The target is a regulatory helix-turn-helix protein of the LysR family from Actinomycetes, possibly a single domain of it. The binding site lies mostly on helices, with some strand and loop residues, and mixes charged side chains with small alanines and glycines.

Target sequence: MLDVTRLRVLDAVARLGSVTAAAKELHYTQPTASHHLARLEAETGARLLQRAGRRVRLTPAGQLLAGRAAEIIGRIDAAGNELAAHVGLTTGLVRLVLQRQLVCVW

The binder is a nanobody, numbered sequentially along its chain rather than by an antibody scheme.

Starting nanobody: QVQLVESGGALVQPGGSLRLSCAASGFTSPIYYARWYRQAPGKEREWVAGMQVGRGVISYEDSVKGRFTISRDDARNTVYLQMNSLKPEDTAVYYCNVISDGEYWGQGTQVTVSS

Backbone model:
């Protein structure tokens, strides 16, 4: 089963080209970020990373999953933004109704 | 087919500015990540900046933070690297890289910062 925390690490690696840089951005230690990636490989049964000199590259499977991770994370963020907008409108509407009730009833 | 074409590399004095462009064409799948790399003479290619295109999440290598800005123009399917306060150590061939249905590289554009 795909884990969103592990997908966020893969997304950061895809964007930065380095596990160390991804860890720094996500406020993980490098071993913690590596653990998430190893767990993701174990859980999917796919090799997602490979060495390219001193740097890491995504395998073809890693590129596929990173692209899907980008879409999944984007949908999560959009849902959160939509909810925040809804809560703001609902909170504002409730405030207006309460003010109207206080004025109109009395 | 799929093409990435960099442009904008030039010779500039220290403290100068350049804007690099990477025009993408021929892609039938979304571009998920856009990245800039550079390779100085005798050195390995290094990551400079990266962007998750859909969400616009951007990250920079420490030595370029505050000086370089990655951006994109969706209408032109082009990624940019605005480079300000250039230093001699920024001298390199700059490469555009994208992740879409695969990983793709441009040909590179030379940036030289020298008095």
């Amino acid at each position: 089963m795909l884990d969103v925390t592990r997908l966020r690490v893969l997304d950061a690696v895809a964007r930065l080209g380095s596990v160390t840089a991804a860890a720094k951005e996500l406020h993980y230690t490098q071993p913690t970020a590596s653990h998430h990636l190893a767990r993701l490989e174990a859980e999917t049964g796919a090799r997602l990373l490979q060495r390219a000199g001193r740097r890491v590259r995504l395998t073809p499977a890693g590129q596929l999953l990173a692209g899907r991770a980008a879409e999944i994370i984007g949908r999560i963020d959009a849902a959160g933004n939509e909810l925040a907008a809804h809560v703001g409108l609902t909170t504002g509407l409730v405030r207006l109704v309460l003010q109207r009730q206080l004025v109109c009833v009395w | 087919q799929v093409q990435l074409v960099e442009s904008g590399g030039a010779l500039v004095q220290p403290g100068g500015s350049l804007r690099l462009s990477c025009a993408a064409s021929g892609f039938t799948s979304p571009i998920y990540y856009a990245r800039w790399y550079r390779q100085a003479p005798g050195k390995e290619r290094e990551w400079v900046a990266g962007m998750q295109v859909g969400r616009g999440v951007i990250s920079y290598e420490d030595s370029v933070k505050g000086r370089f800005t990655i951006s994109r123009d969706d209408a032109r399917n082009t990624v940019y690297l605005q480079m300000n306060s250039l230093k001699p150590e920024d001298t390199a061939v700059y490469y555009c890289n994208v992740i879409s249905d695969g990983e793709y590289w441009g040909q590179g554009t030379q940036v030289t910062v020298s008095s």

All structures and binding outcomes here are predictions, with no measured affinities behind them. Each variant makes one replacement in the nanobody and is compared with the reference, the best design up to that point.

## Tyr33 to Leu

What happens when Tyr33 in CDR1 becomes Leu? Predicted affinity decreases sharply. Tyr33 packs against target Ala14, Arg15 and Ala66 and hydrogen-bonds to Asp11 and the Ala66 backbone. The variant cannot be placed reliably on the target, plausibly because leucine supplies neither the ring nor the hydroxyl.

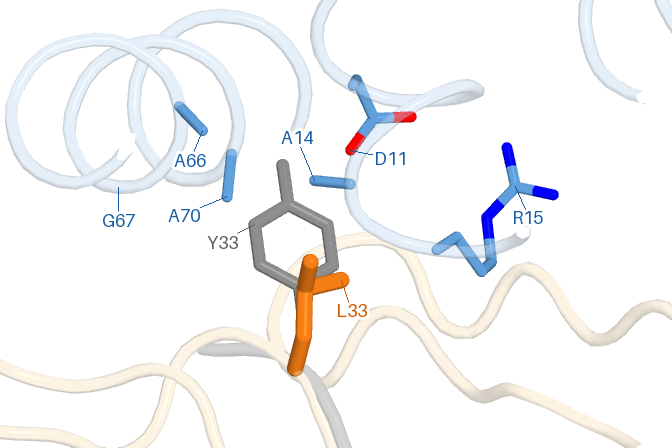
Tyr33 to Leu, overlaid on the reference pose near Asp11, Ala14, Arg15 and Ala66, with the old side chain gray, the new one orange and target residues blue. Each close-up shows one of several predicted models, with close polar atoms joined by dashes; the discussion ignores those that don't recur across predictions.

## Glu103 to Ile

How does Ile fare in place of Glu103 in CDR3? It ranks lower. Glu103 forms a salt bridge with target Arg57 and a backbone hydrogen bond to Gln63. The variant's binding mode is uncertain, but a hydrocarbon side chain cannot pair with arginine's charge, which may explain the loss.

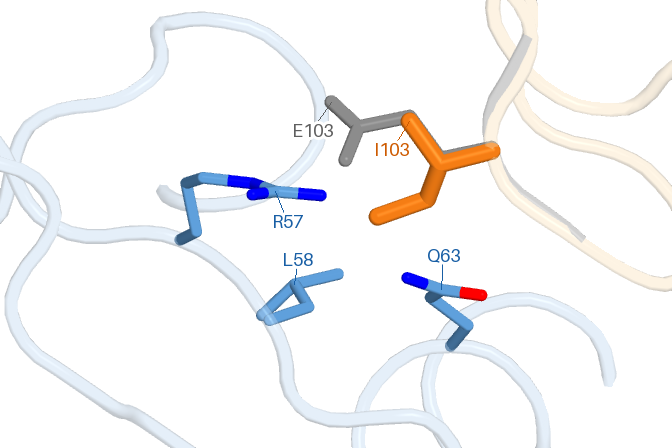
Glu103 to Ile, overlaid on the reference pose beside target Arg57, Leu58 and Gln63.

## Tyr33 to Ile

What if Tyr33 becomes Ile? This is a predicted loss, and no dependable pose emerges. Like leucine, isoleucine cannot reproduce tyrosine's hydrogen bond to target Asp11. Together the variants suggest that hydrophobicity alone is insufficient here.

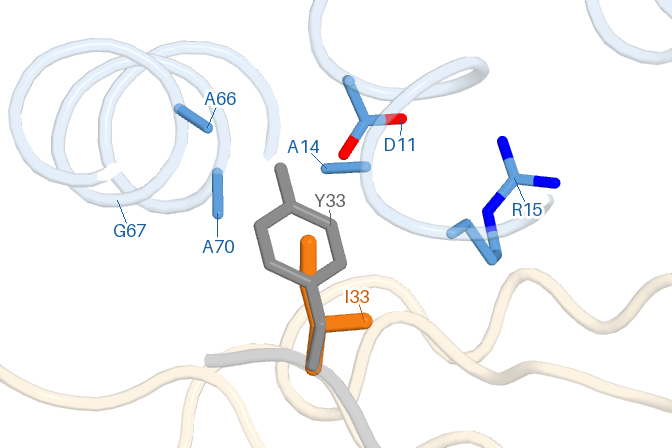
Tyr33 to Ile, overlaid on the reference pose near target Asp11, Ala14, Arg15 and Ala66.

## Arg55 to Ala

What follows from changing Arg55 in CDR2 to Ala? Predicted affinity decreases. Arg55 forms a salt bridge with target Asp11 and lies against Ile73 and Gly74, though it also approaches the positive Arg8. The alanine variant has no convincing pose. Arginine's reach and charge pairing seem to outweigh the nearby repulsion.

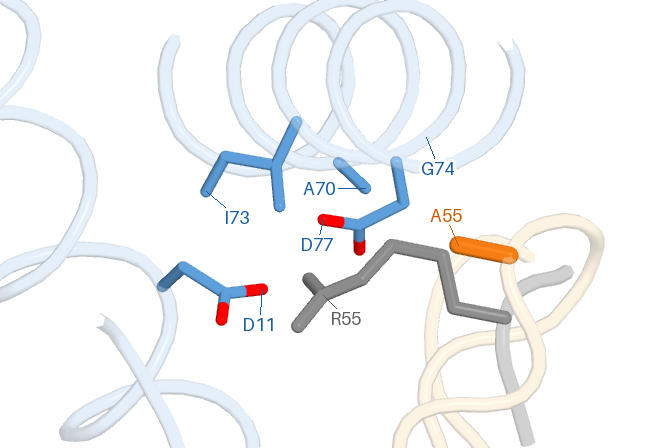
Arg55 to Ala, with target Asp11, Ile73, Gly74 and Asp77.

## Val57 to Ala

Where does replacing Val57 in CDR2 with Ala leave the design? It ranks lower, and its placement is uncertain. Val57 rests against target Arg15, whose long side chain offers a surface for packing. Alanine may be too short to cover it.

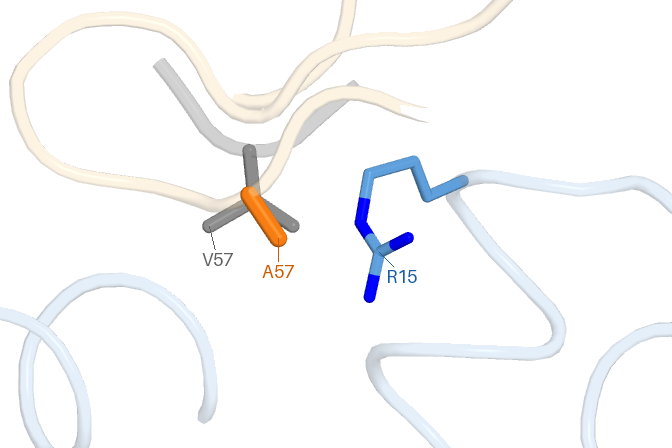
Val57 to Ala beside target Arg15.

## Tyr32 to Ser

What is the effect of changing Tyr32 in CDR1 to Ser? The ranking is essentially unchanged. Tyr32 packs on target Gly67 and hydrogen-bonds to Arg68, whereas serine only grazes Gly67. Those tyrosine contacts apparently add little in this design. The reference keeps Tyr32.

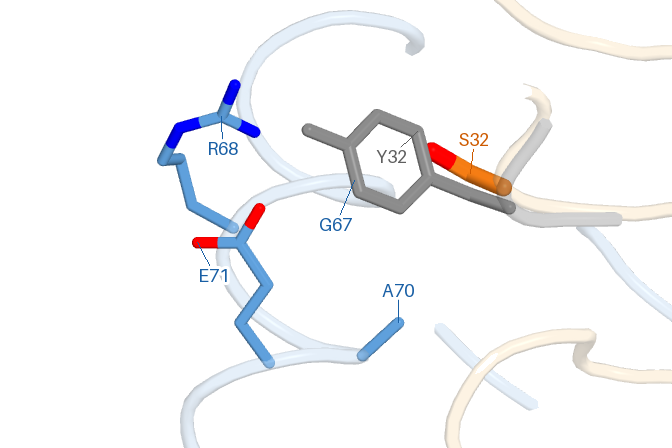
Tyr32 to Ser, with target Gly67, Arg68, Ala70 and Glu71.

## Gly54 to Ile

What happens when Gly54 in CDR2 becomes Ile? The result is a large predicted gain. Glycine makes no persistent target contact, while isoleucine packs against Ala70 and Glu71. Binder Ile99 also gains contact with target Ala14. The new side chain probably covers helix surface that glycine leaves unused. This variant becomes the reference.

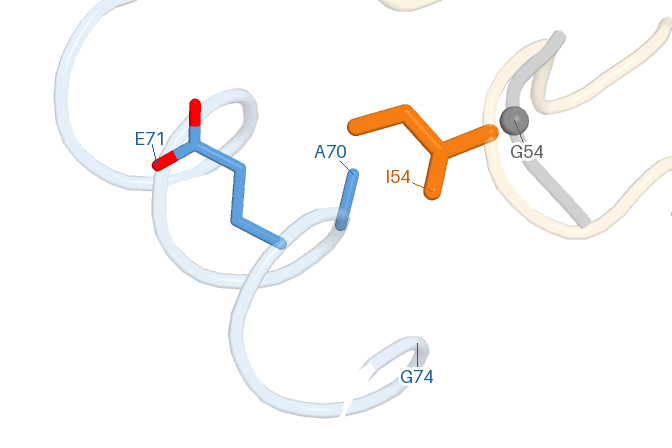
Gly54 to Ile, with target Ala70, Glu71 and Gly74.

## Ala34 to Val

How does the design respond when Ala34 in CDR1 becomes Val? Predicted affinity increases. Neither residue contacts the target consistently. Elsewhere, binder Arg55 comes near the like-charged target Arg15, and binder Ile99 loses its contact with Ala14. These shifts do not explain the gain, though valine might support the nanobody's own structure. The reference now carries both Ile54 and Val34.

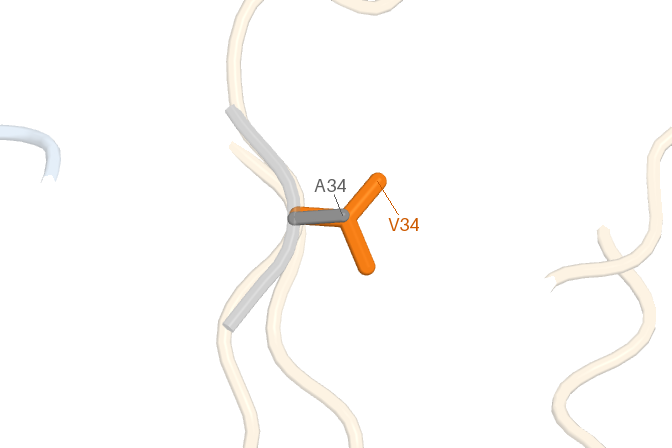
Ala34 to Val, with no target residue close enough to be drawn.

## Glu103 to Gln

What does replacing Glu103 with Gln do? The variant ranks lower. It adopts a different pose, in which Gln103 merely brushes target Gly67, without the Arg57 salt bridge or the backbone hydrogen bond to Gln63. Glutamine retains glutamate's shape but, like isoleucine, lacks its charge, so the charge probably helps hold the nanobody in place.

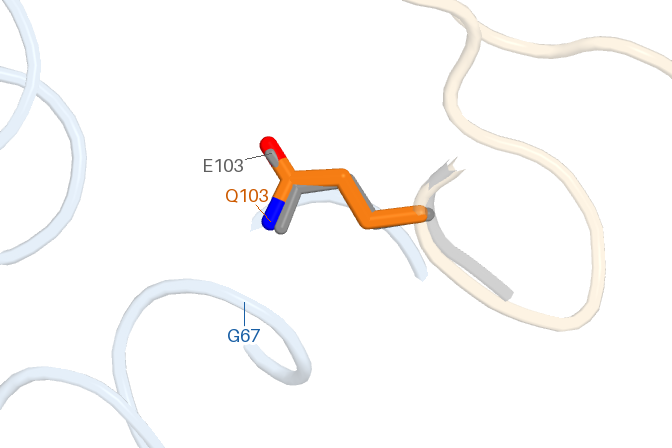
Glu103 to Gln near target Gly67, with the reference binder overlaid on the new pose.

## Ser59 to Arg

How does Arg compare with Ser59 in CDR2? It brings a predicted loss. Serine hydrogen-bonds to target Arg15 and Glu25 and packs on Leu16. Arginine keeps the Leu16 contact and forms a salt bridge with Glu25, but also puts positive charge beside Arg15. Repulsion or added bulk may cost more than the salt bridge returns.

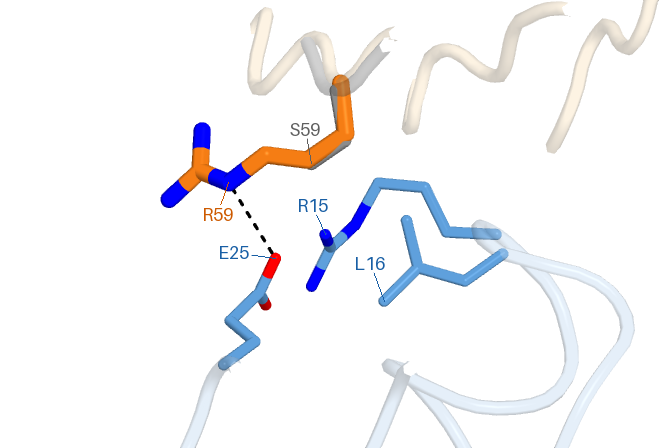
Ser59 to Arg, with target Arg15, Leu16 and Glu25.

## Tyr32 to His

What if Tyr32 becomes His? Predicted affinity decreases. In the current reference, Tyr32 packs on target Gly67, Ala70 and Glu71 and hydrogen-bonds to Arg68 and Glu71. Histidine keeps only the packing on Gly67 and Glu71, and binder Tyr33 loses contact with Ala70. Tyr32 may matter more now that its contacts are broader than when serine was tolerated.

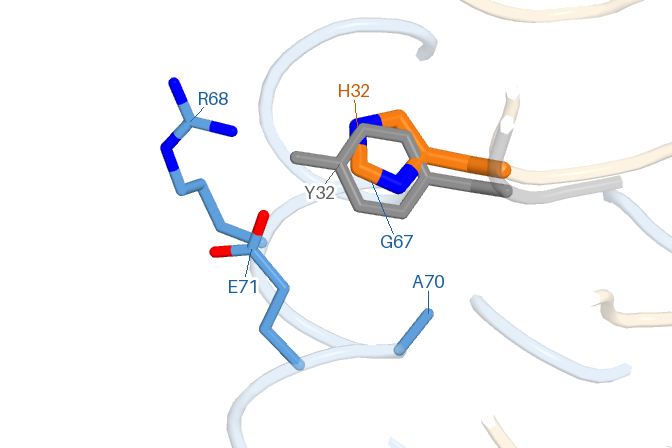
Tyr32 to His, with target Gly67, Arg68, Ala70 and Glu71.

## Arg55 to Pro

How does Pro fare in place of Arg55? It ranks far lower, with no reliable pose. Arg55 in this reference forms salt bridges with both target Asp11 and Asp77, and packs on Ile73 and Gly74. Like alanine, proline lacks the length and charge for this role, and its constrained backbone may also distort CDR2.

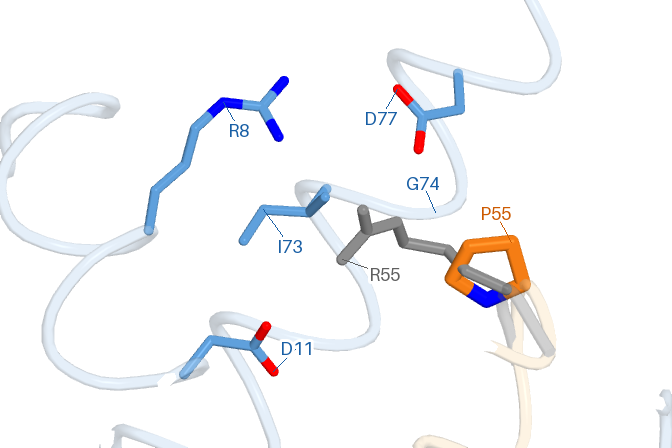
Arg55 to Pro, with target Arg8, Asp11, Ile73, Gly74 and Asp77.

## Ile99 to Leu

What comes of changing Ile99 in CDR3 to Leu? The variant ranks lower. Both side chains pack on target Gln63, so the contacts leave the difference unexplained. Isoleucine branches closer to the backbone, a shape that may suit this position better.

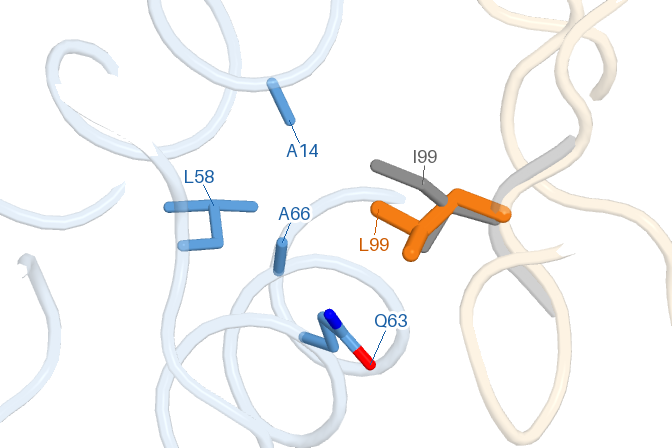
Ile99 to Leu, with target Ala14, Leu58, Gln63 and Ala66.

## Ser59 to Gly

What happens when Ser59 becomes Gly? Predicted affinity stays about level. Serine's hydrogen bonds to target Arg15 and Glu25 disappear, leaving only glancing contact with Arg15 and Leu16. Binder Arg55 also no longer sits close to Arg15, which might compensate. Taken with the arginine variant, this suggests that staying small and uncharged matters more than the hydrogen bonds. The reference keeps Ser59.

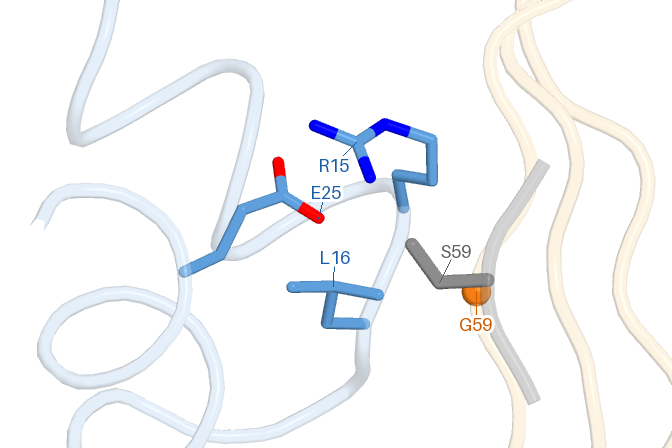
Ser59 to Gly, with target Arg15, Leu16 and Glu25.

## Gly50 to Lys

What is the effect of replacing Gly50 in CDR2 with Lys? It is a large predicted loss. Gly50 makes only slight contact with target Arg15, and the variant has no trustworthy pose. A long, positive side chain could both crowd the interface and repel that arginine.

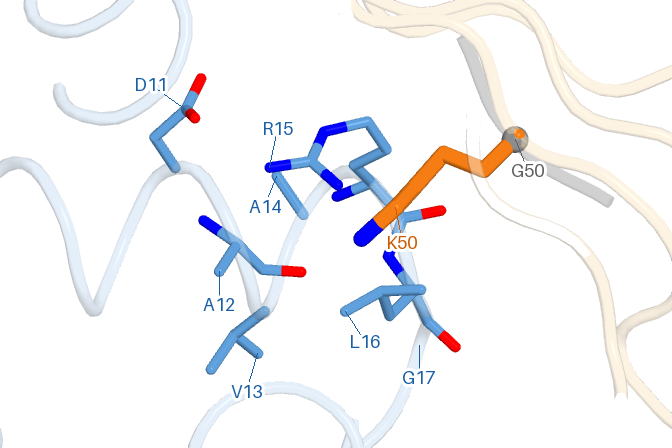
Gly50 to Lys, overlaid on the reference pose near target Ala14, Arg15 and Leu16.

## Ile99 to Phe

How does Phe compare with Ile99? Predicted affinity decreases steeply. Isoleucine packs on target Gln63, whereas the phenylalanine variant cannot be positioned with confidence. Its ring may be too bulky, and since leucine also ranks lower, the position appears sensitive to shape as well as size.

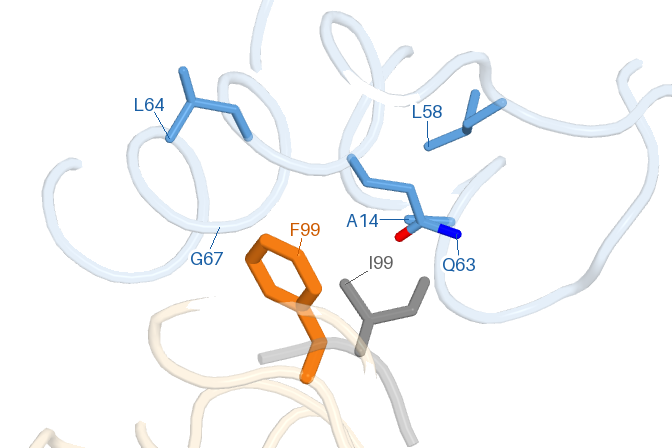
Ile99 to Phe, with target Ala14, Leu58, Gln63 and Leu64.

## Tyr32 to Asp

What follows when Tyr32 becomes Asp? The variant ranks far lower. Aspartate still packs on target Gly67, but loses tyrosine's other contacts and places negative charge near Glu71. Binder Tyr33 and Ile54 both lose their packing on Ala70. Repulsion and a loosened patch may explain why it fares worse than histidine or, in the earlier design, serine.

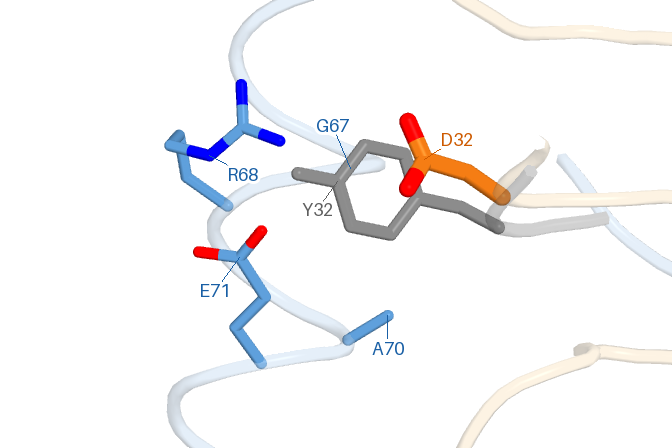
Tyr32 to Asp, with target Gly67, Arg68, Ala70 and Glu71.

## What the predictions favor

The best design combines Gly54 to Ile with Ala34 to Val. It ranks far higher than the starting nanobody, and its interface is predicted with moderate confidence.

Final nanobody: QVQLVESGGALVQPGGSLRLSCAASGFTSPIYYVRWYRQAPGKEREWVAGMQVIRGVISYEDSVKGRFTISRDDARNTVYLQMNSLKPEDTAVYYCNVISDGEYWGQGTQVTVSS

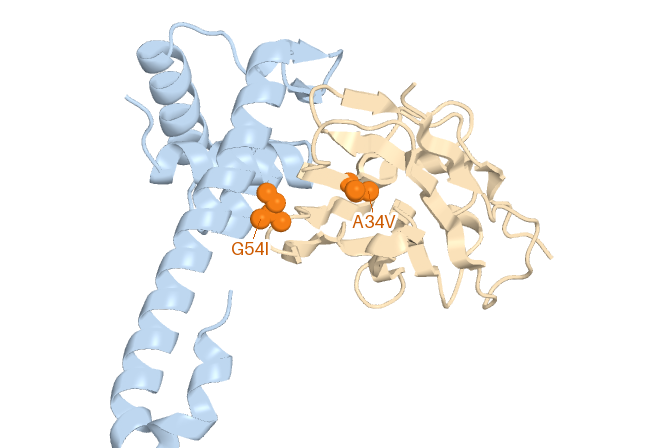
The whole final complex, with the target pale blue, the binder pale orange and the changed side chains, Val34 and Ile54, as orange spheres.

The predictions favor a binder that covers the target's helices around Ala66 to Gly74 and pairs with the surrounding charges. Binder Tyr33 offers a ring for packing and a hydroxyl for target Asp11. Ile54 adds hydrophobic contact with target Ala70 and Glu71, and tyrosine is preferred at position 32 in the final design. Position 55 favors a long, positive side chain reaching target Asp11 and Asp77, and position 103 a negative one facing target Arg57.

Branched side chains suit binder positions 57, against target Arg15, and 99, against target Gln63, where isoleucine is specifically preferred. Val34 helps without steady target contact. Binder Arg35, Glu44, Trp47, Gln52 and Asp62 also contact the target, but their importance is untested.

The predictions argue against swapping Tyr33 for an aliphatic residue, removing the charge at 55 or 103, or placing a negative charge at 32 beside target Glu71. Binder positions 50 and 59, close to target Arg15, appear best kept small and free of positive charge.